User: The target is a DUF3168 domain-containing protein from Streptomyces.

Target sequence: MDGRVVALGTQATIISGTARSCGLGAIPLSTATPTGAALPYTVLYDLGQIPSGAPFGDPASEAAVLVQVTSYASTADIALATADKVRRAFLQRNAADTDWAFPITLTGYKVIGRESDREDGLGLSGSNYSYVQRFKLHVSTSS

Starting minibinder: SAKERRKAAEYKALLEVAKEVQKEMGVQFSKEQYEIAAGASDTFAKNNPKASLERLGKMLKLVFLELARNQ

Co-folded model of the target and the binder:
Amino acid sequence: MDGRVVALGTQATIISGTARSCGLGAIPLSTATPTGAALPYTVLYDLGQIPSGAPFGDPASEAAVLVQVTSYASTADIALATADKVRRAFLQRNAADTDWAFPITLTGYKVIGRESDREDGLGLSGSNYSYVQRFKLHVSTSS
Amino acid sequence: SAKERRKAAEYKALLEVAKEVQKEMGVQFSKEQYEIAAGASDTFAKNNPKASLERLGKMLKLVFLELARNQ
């Protein structure tokens, strides 16, 4: 899988689901200050892929993509609330229970499965609270 | 219909934010990046059905800023 495409589409889903900034492997950009985005915010990490290629050896056709989302906040309850919005953005089902509630738009790919991998829970990162979540996305080519 | 007019207004706001970020960051967005942003707009609207176009625009700016930085 093109890891850049998966990361950018996933990042956009987190931003839209939380209504807060999400950085890719770094503190997100600010709309208001040069020192970075205001809390709460998230950081997305690409933890790698496990190719599960289509029959006959095309390892780029399908993959399990492991991602980490770390929510940062000034208080524990805001960190928990931010993490809940991330979880809902990835895993909430629509009212009819026929699909996930929120799209993950990947140009040239389709997310064919989503699951929680683990949650490490609430922690401290310097003077801020953090909440670490890991998700697994199953991605295939859209053709 | 009112739903169609709202969707059109949402997309117009998206295009305005894209222009703003392209100017600020010195970049041009591809068709693929517009598709990503449109998906985020739909997600936000589903999660926040009563949100103003101003709130939508602020969220979209966050998306386009990250798309520009990751270019």

All structures and binding effects discussed here are computed predictions, not measurements.

The first candidate is T43E/E66L. Binder Thr43 rests on target Ser16 and Phe102. Binder Glu66 hydrogen-bonds to target Gln11 and the Leu29 backbone, and touches Ile15, Cys22 and Pro28. Is this a predicted upgrade?

Expert: No, it's a large downgrade, with no reliable bound structure. Leucine cannot make glutamate's side-chain hydrogen bonds, which may matter, but either replacement could be responsible.

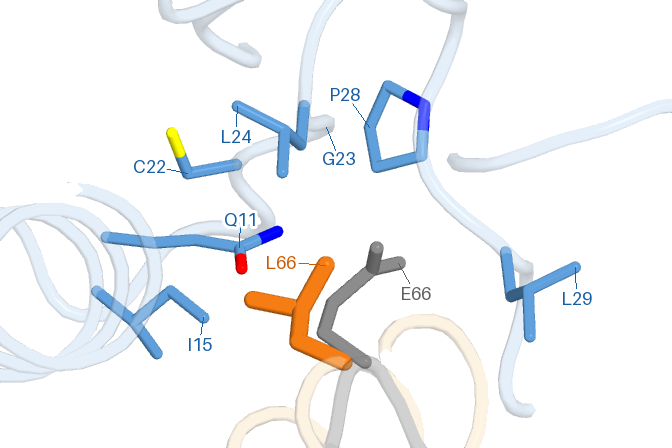
E66L overlaid on the earlier pose, with the old side chain gray, the new one orange, and target residues including Gln11 and Leu29 blue. Each close-up shows one of several predicted models, with close polar atoms joined by dashes; only those that persist from model to model count as bonds in the text.

User: T43Y alone changes that helix 2 threonine beside target Ser16 and Phe102. Is predicted binding up, down or flat?

Expert: Far down, and the binder's placement becomes uncertain. An aromatic ring is probably too bulky for this spot.

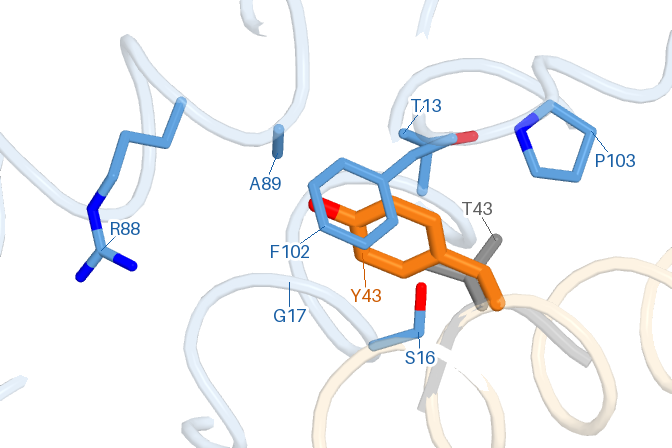
T43Y overlaid on the earlier pose, near target Ser16, Phe102 and Pro103.

User: Binder Arg69, in helix 3, hydrogen-bonds to the backbone of target Ile27 and lies against Leu29. Does R69W give better predicted affinity?

Expert: No, much poorer, without a dependable pose. Rigid tryptophan likely cannot reach that backbone as the long, flexible arginine does.

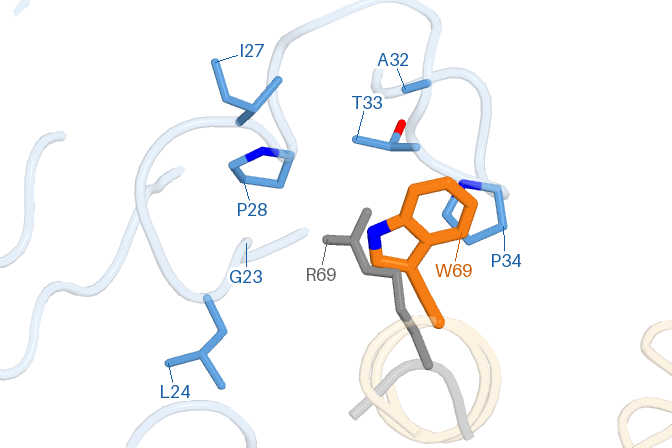
R69W with target Leu24, Ile27 and Pro28.

User: Binder Met59, in helix 3, touches target Ile15 and Ser16. Is modelled binding better after M59G, or not?

Expert: It's far worse, and no clear complex emerges. Glycine removes the side chain covering those residues and may also loosen the helix.

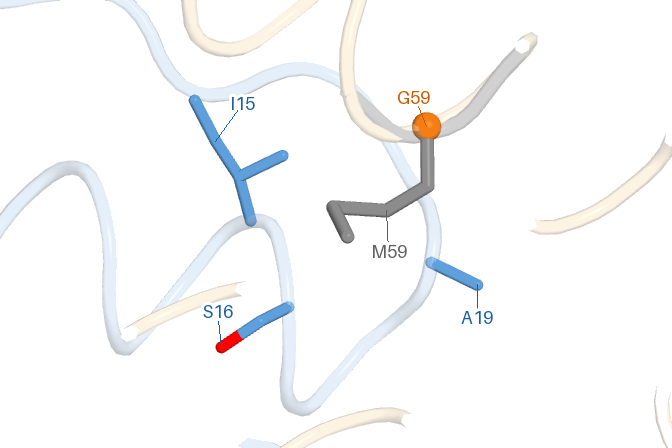
M59G overlaid on the earlier pose, beside target Ile15, Ser16 and Ala19.

User: Binder Phe44, in helix 2, only grazes target Ser16 and Ala19. Is F44R a predicted upgrade?

Expert: No, it's a downgrade, with the binding geometry unresolved. Such light contacts don't explain the loss; perhaps the ring supports the binder's own fold.

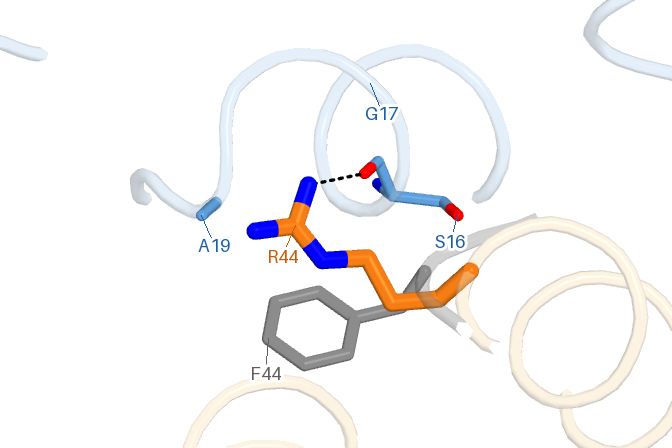
F44R with target Ser16, Gly17 and Ala19.

User: R69Y replaces the arginine that meets target Ile27 and Leu29. Up, down or flat for computed binding?

Expert: Sharply down, with no trustworthy placement. Tyrosine can donate a hydrogen bond, but it may lack the reach or charge needed here.

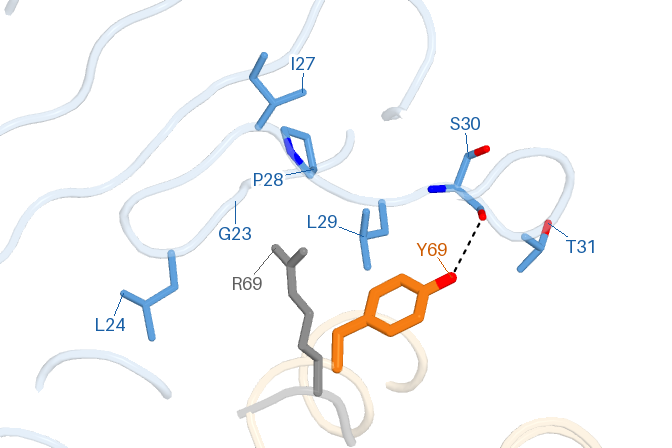
R69Y with target Ile27, Pro28 and Leu29.

User: T43K puts lysine where threonine meets target Ser16 and Phe102. Is affinity expected to improve?

Expert: No, it's predicted to be much poorer, and the pose is uncertain. Lysine and tyrosine differ chemically but are both larger than threonine, which suggests crowding.

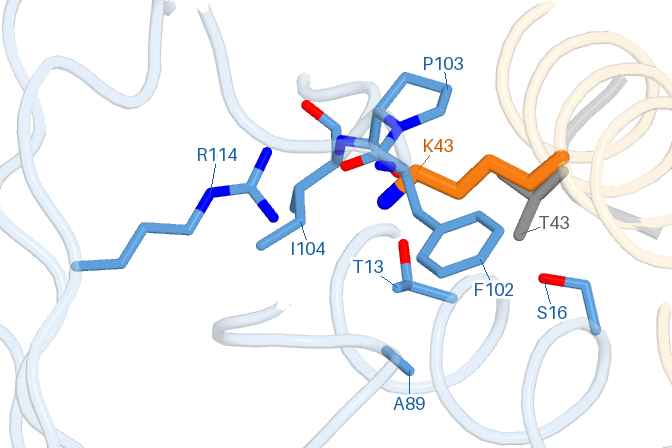
T43K overlaid on the earlier pose, near target Ser16, Phe102 and Pro103.

User: Binder Glu32, in helix 2, leans on target Thr107. Is predicted binding better after E32R, or not?

Expert: It's worse, and the new contacts cannot be read with confidence. Reversing the charge may upset the local electrostatics.

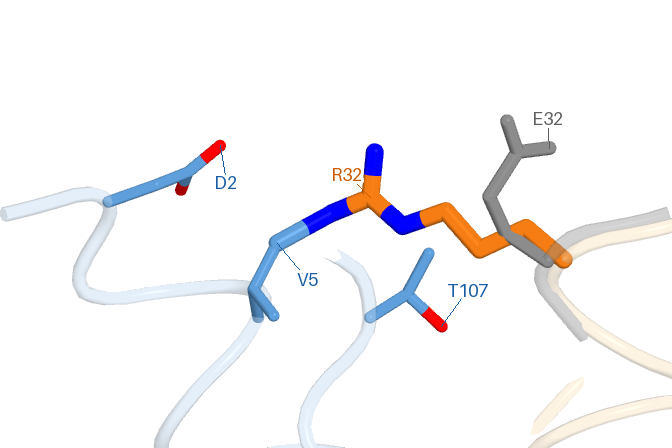
E32R with target Asp2, Val5 and Thr107.

User: R69L puts leucine in place of the arginine at target Ile27 and Leu29. Is that a modelled upgrade?

Expert: No, a steep downgrade, with no convincing pose. Leucine offers nonpolar packing but no side-chain hydrogen bond, so packing alone seems insufficient.

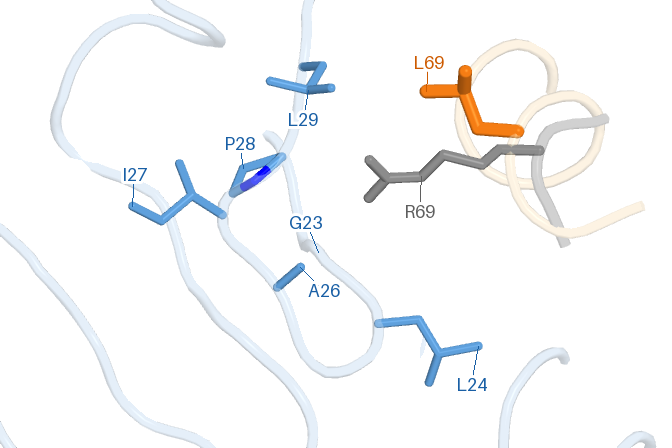
R69L with target Ala26, Ile27 and Leu29.

User: E66H changes the helix 3 glutamate bonded to target Gln11 and the Leu29 backbone. Does predicted binding go up, go down or stay flat?

Expert: It goes far down, leaving the complex poorly defined. Histidine is usually neutral and differently shaped, so it probably cannot satisfy both partners.

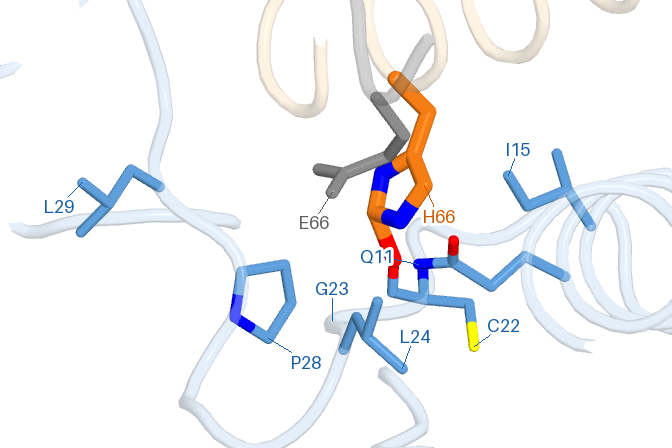
E66H with target Gln11, Cys22, Pro28 and Leu29.

User: Binder Gly39, in helix 2, just brushes target Pro103 and Thr105. Does G39Q give better computed affinity?

Expert: No, far poorer, with no reliable arrangement. Glycine may let the helix approach closely, so sparse contacts need not mean spare room.

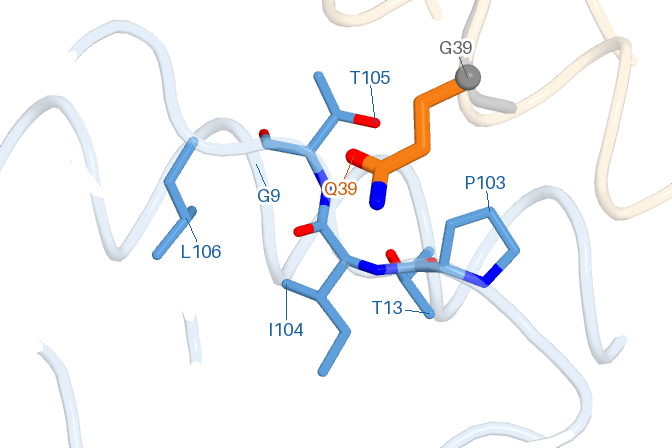
G39Q overlaid on the earlier pose, near target Pro103, Ile104 and Thr105.

User: E35V/E66T changes binder Glu35, which hydrogen-bonds from helix 2 to target Thr107, and binder Glu66, the partner of target Gln11 and Leu29. Is predicted binding better, or not?

Expert: It's worse, and the placement is unclear. Valine has no polar side-chain group and threonine has a short reach, so lost hydrogen bonds are plausible, though the two effects cannot be separated.

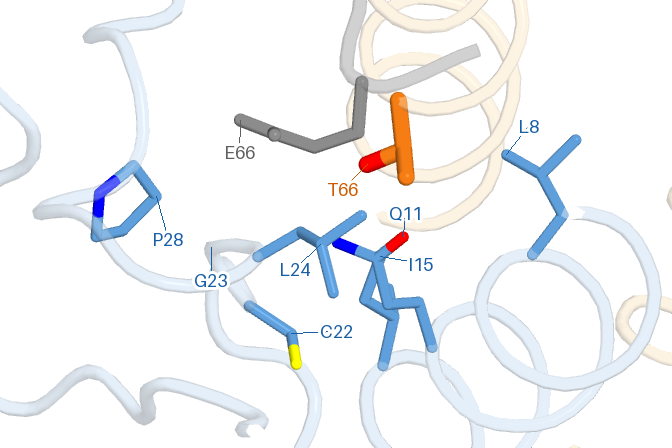
E66T with target Gln11, Ile15 and Pro28.

User: Binder Leu62, in helix 3, sits against target Ile15, Arg20 and Thr31. Is L62M a predicted upgrade?

Expert: Yes, it's an upgrade, and this candidate becomes the working design. Met62 keeps target Ile15 and Arg20 but leaves Thr31. Binder Lys46, Asn47 and Glu66 also lose contacts with target Phe102, Gly17 and Ile15, respectively. The contacts therefore don't explain the gain; flexible, unbranched methionine may simply fit with less strain.

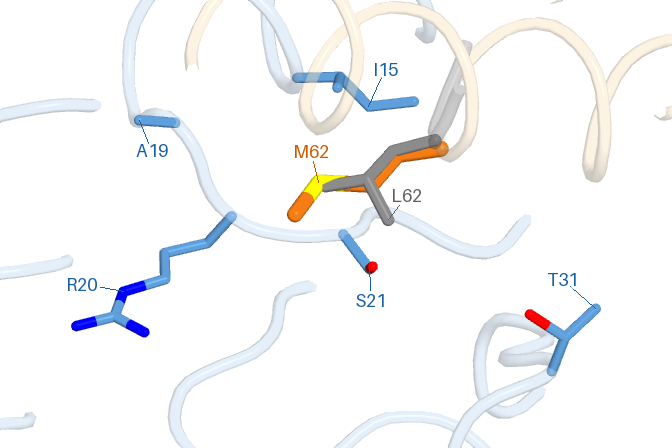
L62M with target Ile15, Arg20 and Thr31.

User: On that working design, E32L replaces the glutamate touching target Thr107. Is modelled binding up, down or flat?

Expert: Down. Leu32 still touches target Thr107, and binder Phe44 settles against target Ser16. Since arginine also fares worse here, glutamate's negative charge may be what counts.

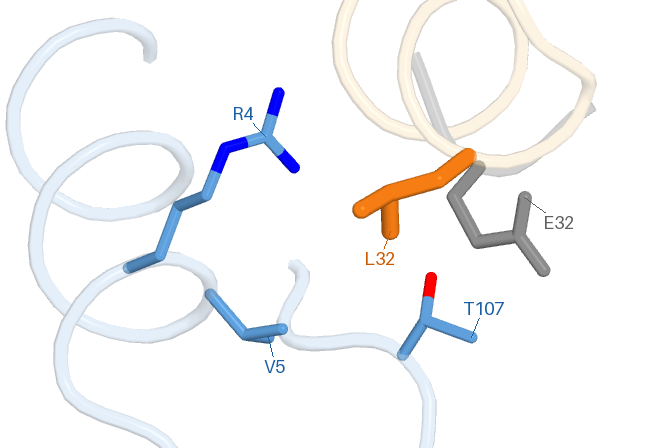
E32L with target Arg4, Val5 and Thr107.

User: Binder Phe44 skims target Ser16 and Ala19, while binder Met62 contacts target Ile15 and Arg20. Does F44T/M62Y give better predicted affinity than the working design has?

Expert: No, much poorer, with no well-defined complex. Losing one ring could weaken the fold and adding another could crowd the interface, but this pair cannot tell those apart.

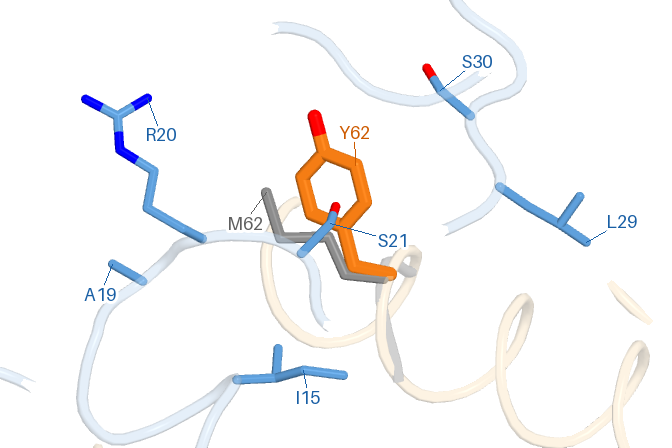
M62Y overlaid on the earlier pose, near target Ile15, Arg20 and Ser21.

User: Take M62Y by itself, at the same contact with target Ile15 and Arg20. Is computed binding better, or not?

Expert: It's far worse, so this replacement is harmful even with binder Phe44 intact. Tyr62 keeps both contacts and adds target Ser21, yet touching more doesn't help. The site probably suits a slimmer, nonaromatic side chain.

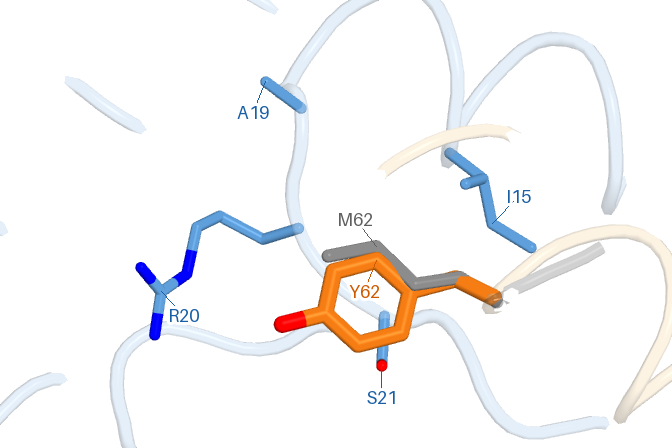
M62Y with target Ile15, Ala19, Arg20 and Ser21.

User: R69F replaces the binder arginine that bonds to the target Ile27 backbone and rests on Leu29. Is it a predicted upgrade over the working design?

Expert: No, it's a large downgrade, and the bound position is in doubt. Phenylalanine has no side-chain donor for that backbone. Tryptophan, tyrosine and leucine also fare badly here, so arginine's combination of length, charge and hydrogen bonding seems hard to replace.

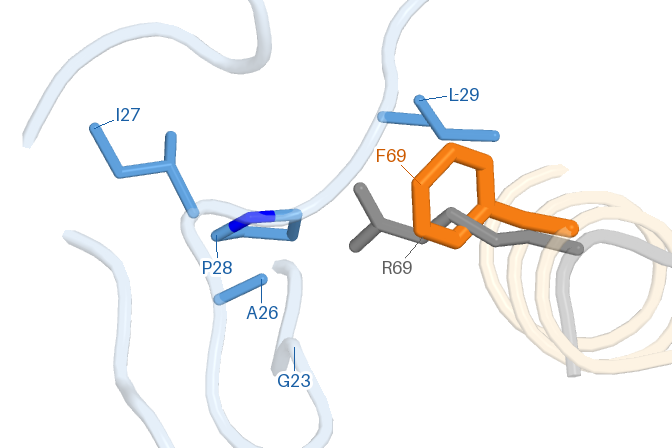
R69F overlaid on the earlier pose, near target Ile27, Pro28 and Leu29.

User: Binder Gln33, in helix 2, hardly reaches target Arg4. Binder Asn70, in helix 3, touches target Leu8 and Leu24 and hydrogen-bonds to Gln11. Is predicted binding up, down or flat after Q33E/N70Q?

Expert: Up, and both replacements join L62M in the working design. Glu33 forms a salt bridge with target Arg4, while Gln70 keeps both leucine contacts but loses the hydrogen bond. Elsewhere, binder Glu32 gains a backbone hydrogen bond with target Thr107, binder Ile36 meets target Gly9, and binder Thr43 bonds to the backbone of target Pro103. The new charge pair is a plausible contributor, but neither replacement is tested alone.

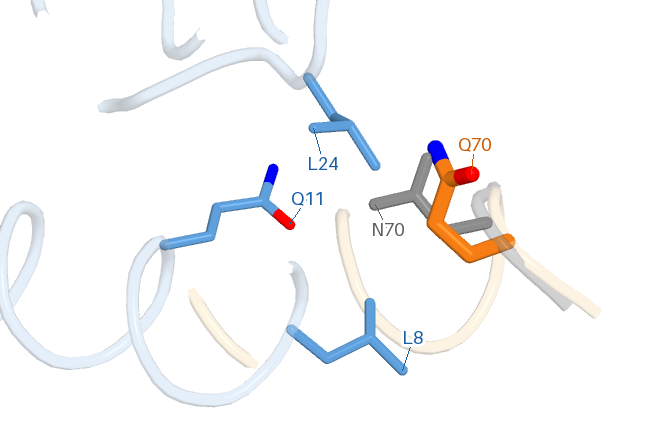
N70Q with target Leu8, Gln11 and Leu24.

User: Binder Thr43 now has that bond to target Pro103 as well as its contacts with Ser16 and Phe102. Does T43G give better modelled affinity than the working design has?

Expert: Yes, far better, and the replacement is kept. Gly43 only skims target Ser16, Ala101, Phe102 and Pro103, and the bond to Pro103 is gone. However, the backbones of binder Ala40 and Phe44 now hydrogen-bond with target Ser16, and binder Asn47 bonds to the backbone of target Ala101 rather than Gly17. Binder Glu32 gives up its backbone bond to target Thr107, and binder Lys46 is off target Phe102. Removing the side chain probably lets helix 2 sit closer to the target, which fits the poor showing of every candidate with a larger residue here.

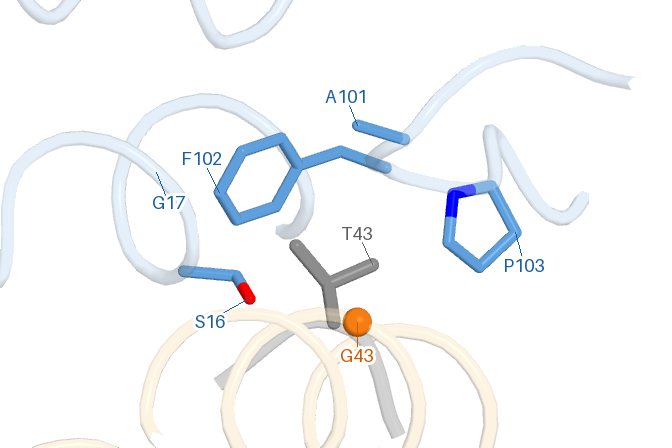
T43G with target Ser16, Ala101, Phe102 and Pro103.

User: Which design comes out best overall?

Expert: The one carrying Q33E/T43G/L62M/N70Q. It is predicted to bind far better than the starting design, and its interface is modelled with confidence.

Final sequence: SAKERRKAAEYKALLEVAKEVQKEMGVQFSKEEYEIAAGASDGFAKNNPKASLERLGKMLKMVFLELARQQ

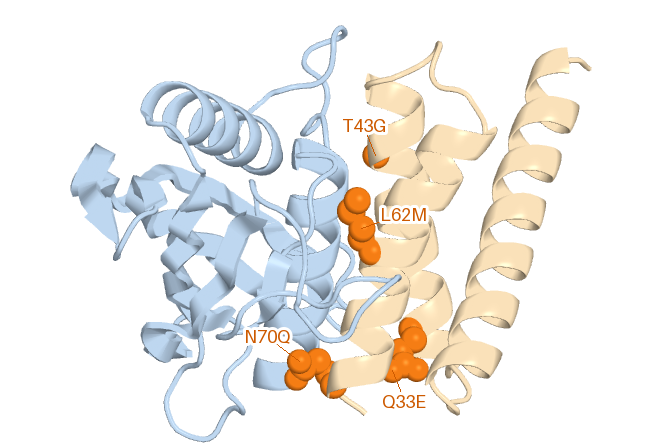
The whole final complex, with the target pale blue, the binder pale orange and the side chains that differ from the start as orange spheres.

User: What does this target want from a binder?

Expert: The predictions favor two closely fitted helices, with nonpolar packing on the target helix bearing Leu8, Ala12 and Ile15, and polar contacts around it. Binder Ile36 and Leu67 cover target Leu8, binder Ala40 and Val63 meet target Ala12, and binder Met59, Met62 and Val63 gather around target Ile15. At binder position 62, flexible methionine is preferred to leucine, and strongly preferred to tyrosine.

On helix 2, they favor glycine at positions 39 and 43, facing the target loop around Pro103, along with phenylalanine at 44 and glutamate at 32. Binder Glu33 and Glu35 supply polar partners for target Arg4 and Thr107, though their separate worth is unknown, as is that of binder Gln70. On helix 3, they favor keeping Glu66 for target Gln11 and the Leu29 backbone, and Arg69 for the target Ile27 backbone.

The changes to avoid, according to the predictions, are added bulk at binder positions 39 and 43, stripping the side chain from 59, tyrosine at 62, dropping the negative charge at 32, and trading the hydrogen-bonding side chains at 66 and 69 for rings or purely nonpolar groups.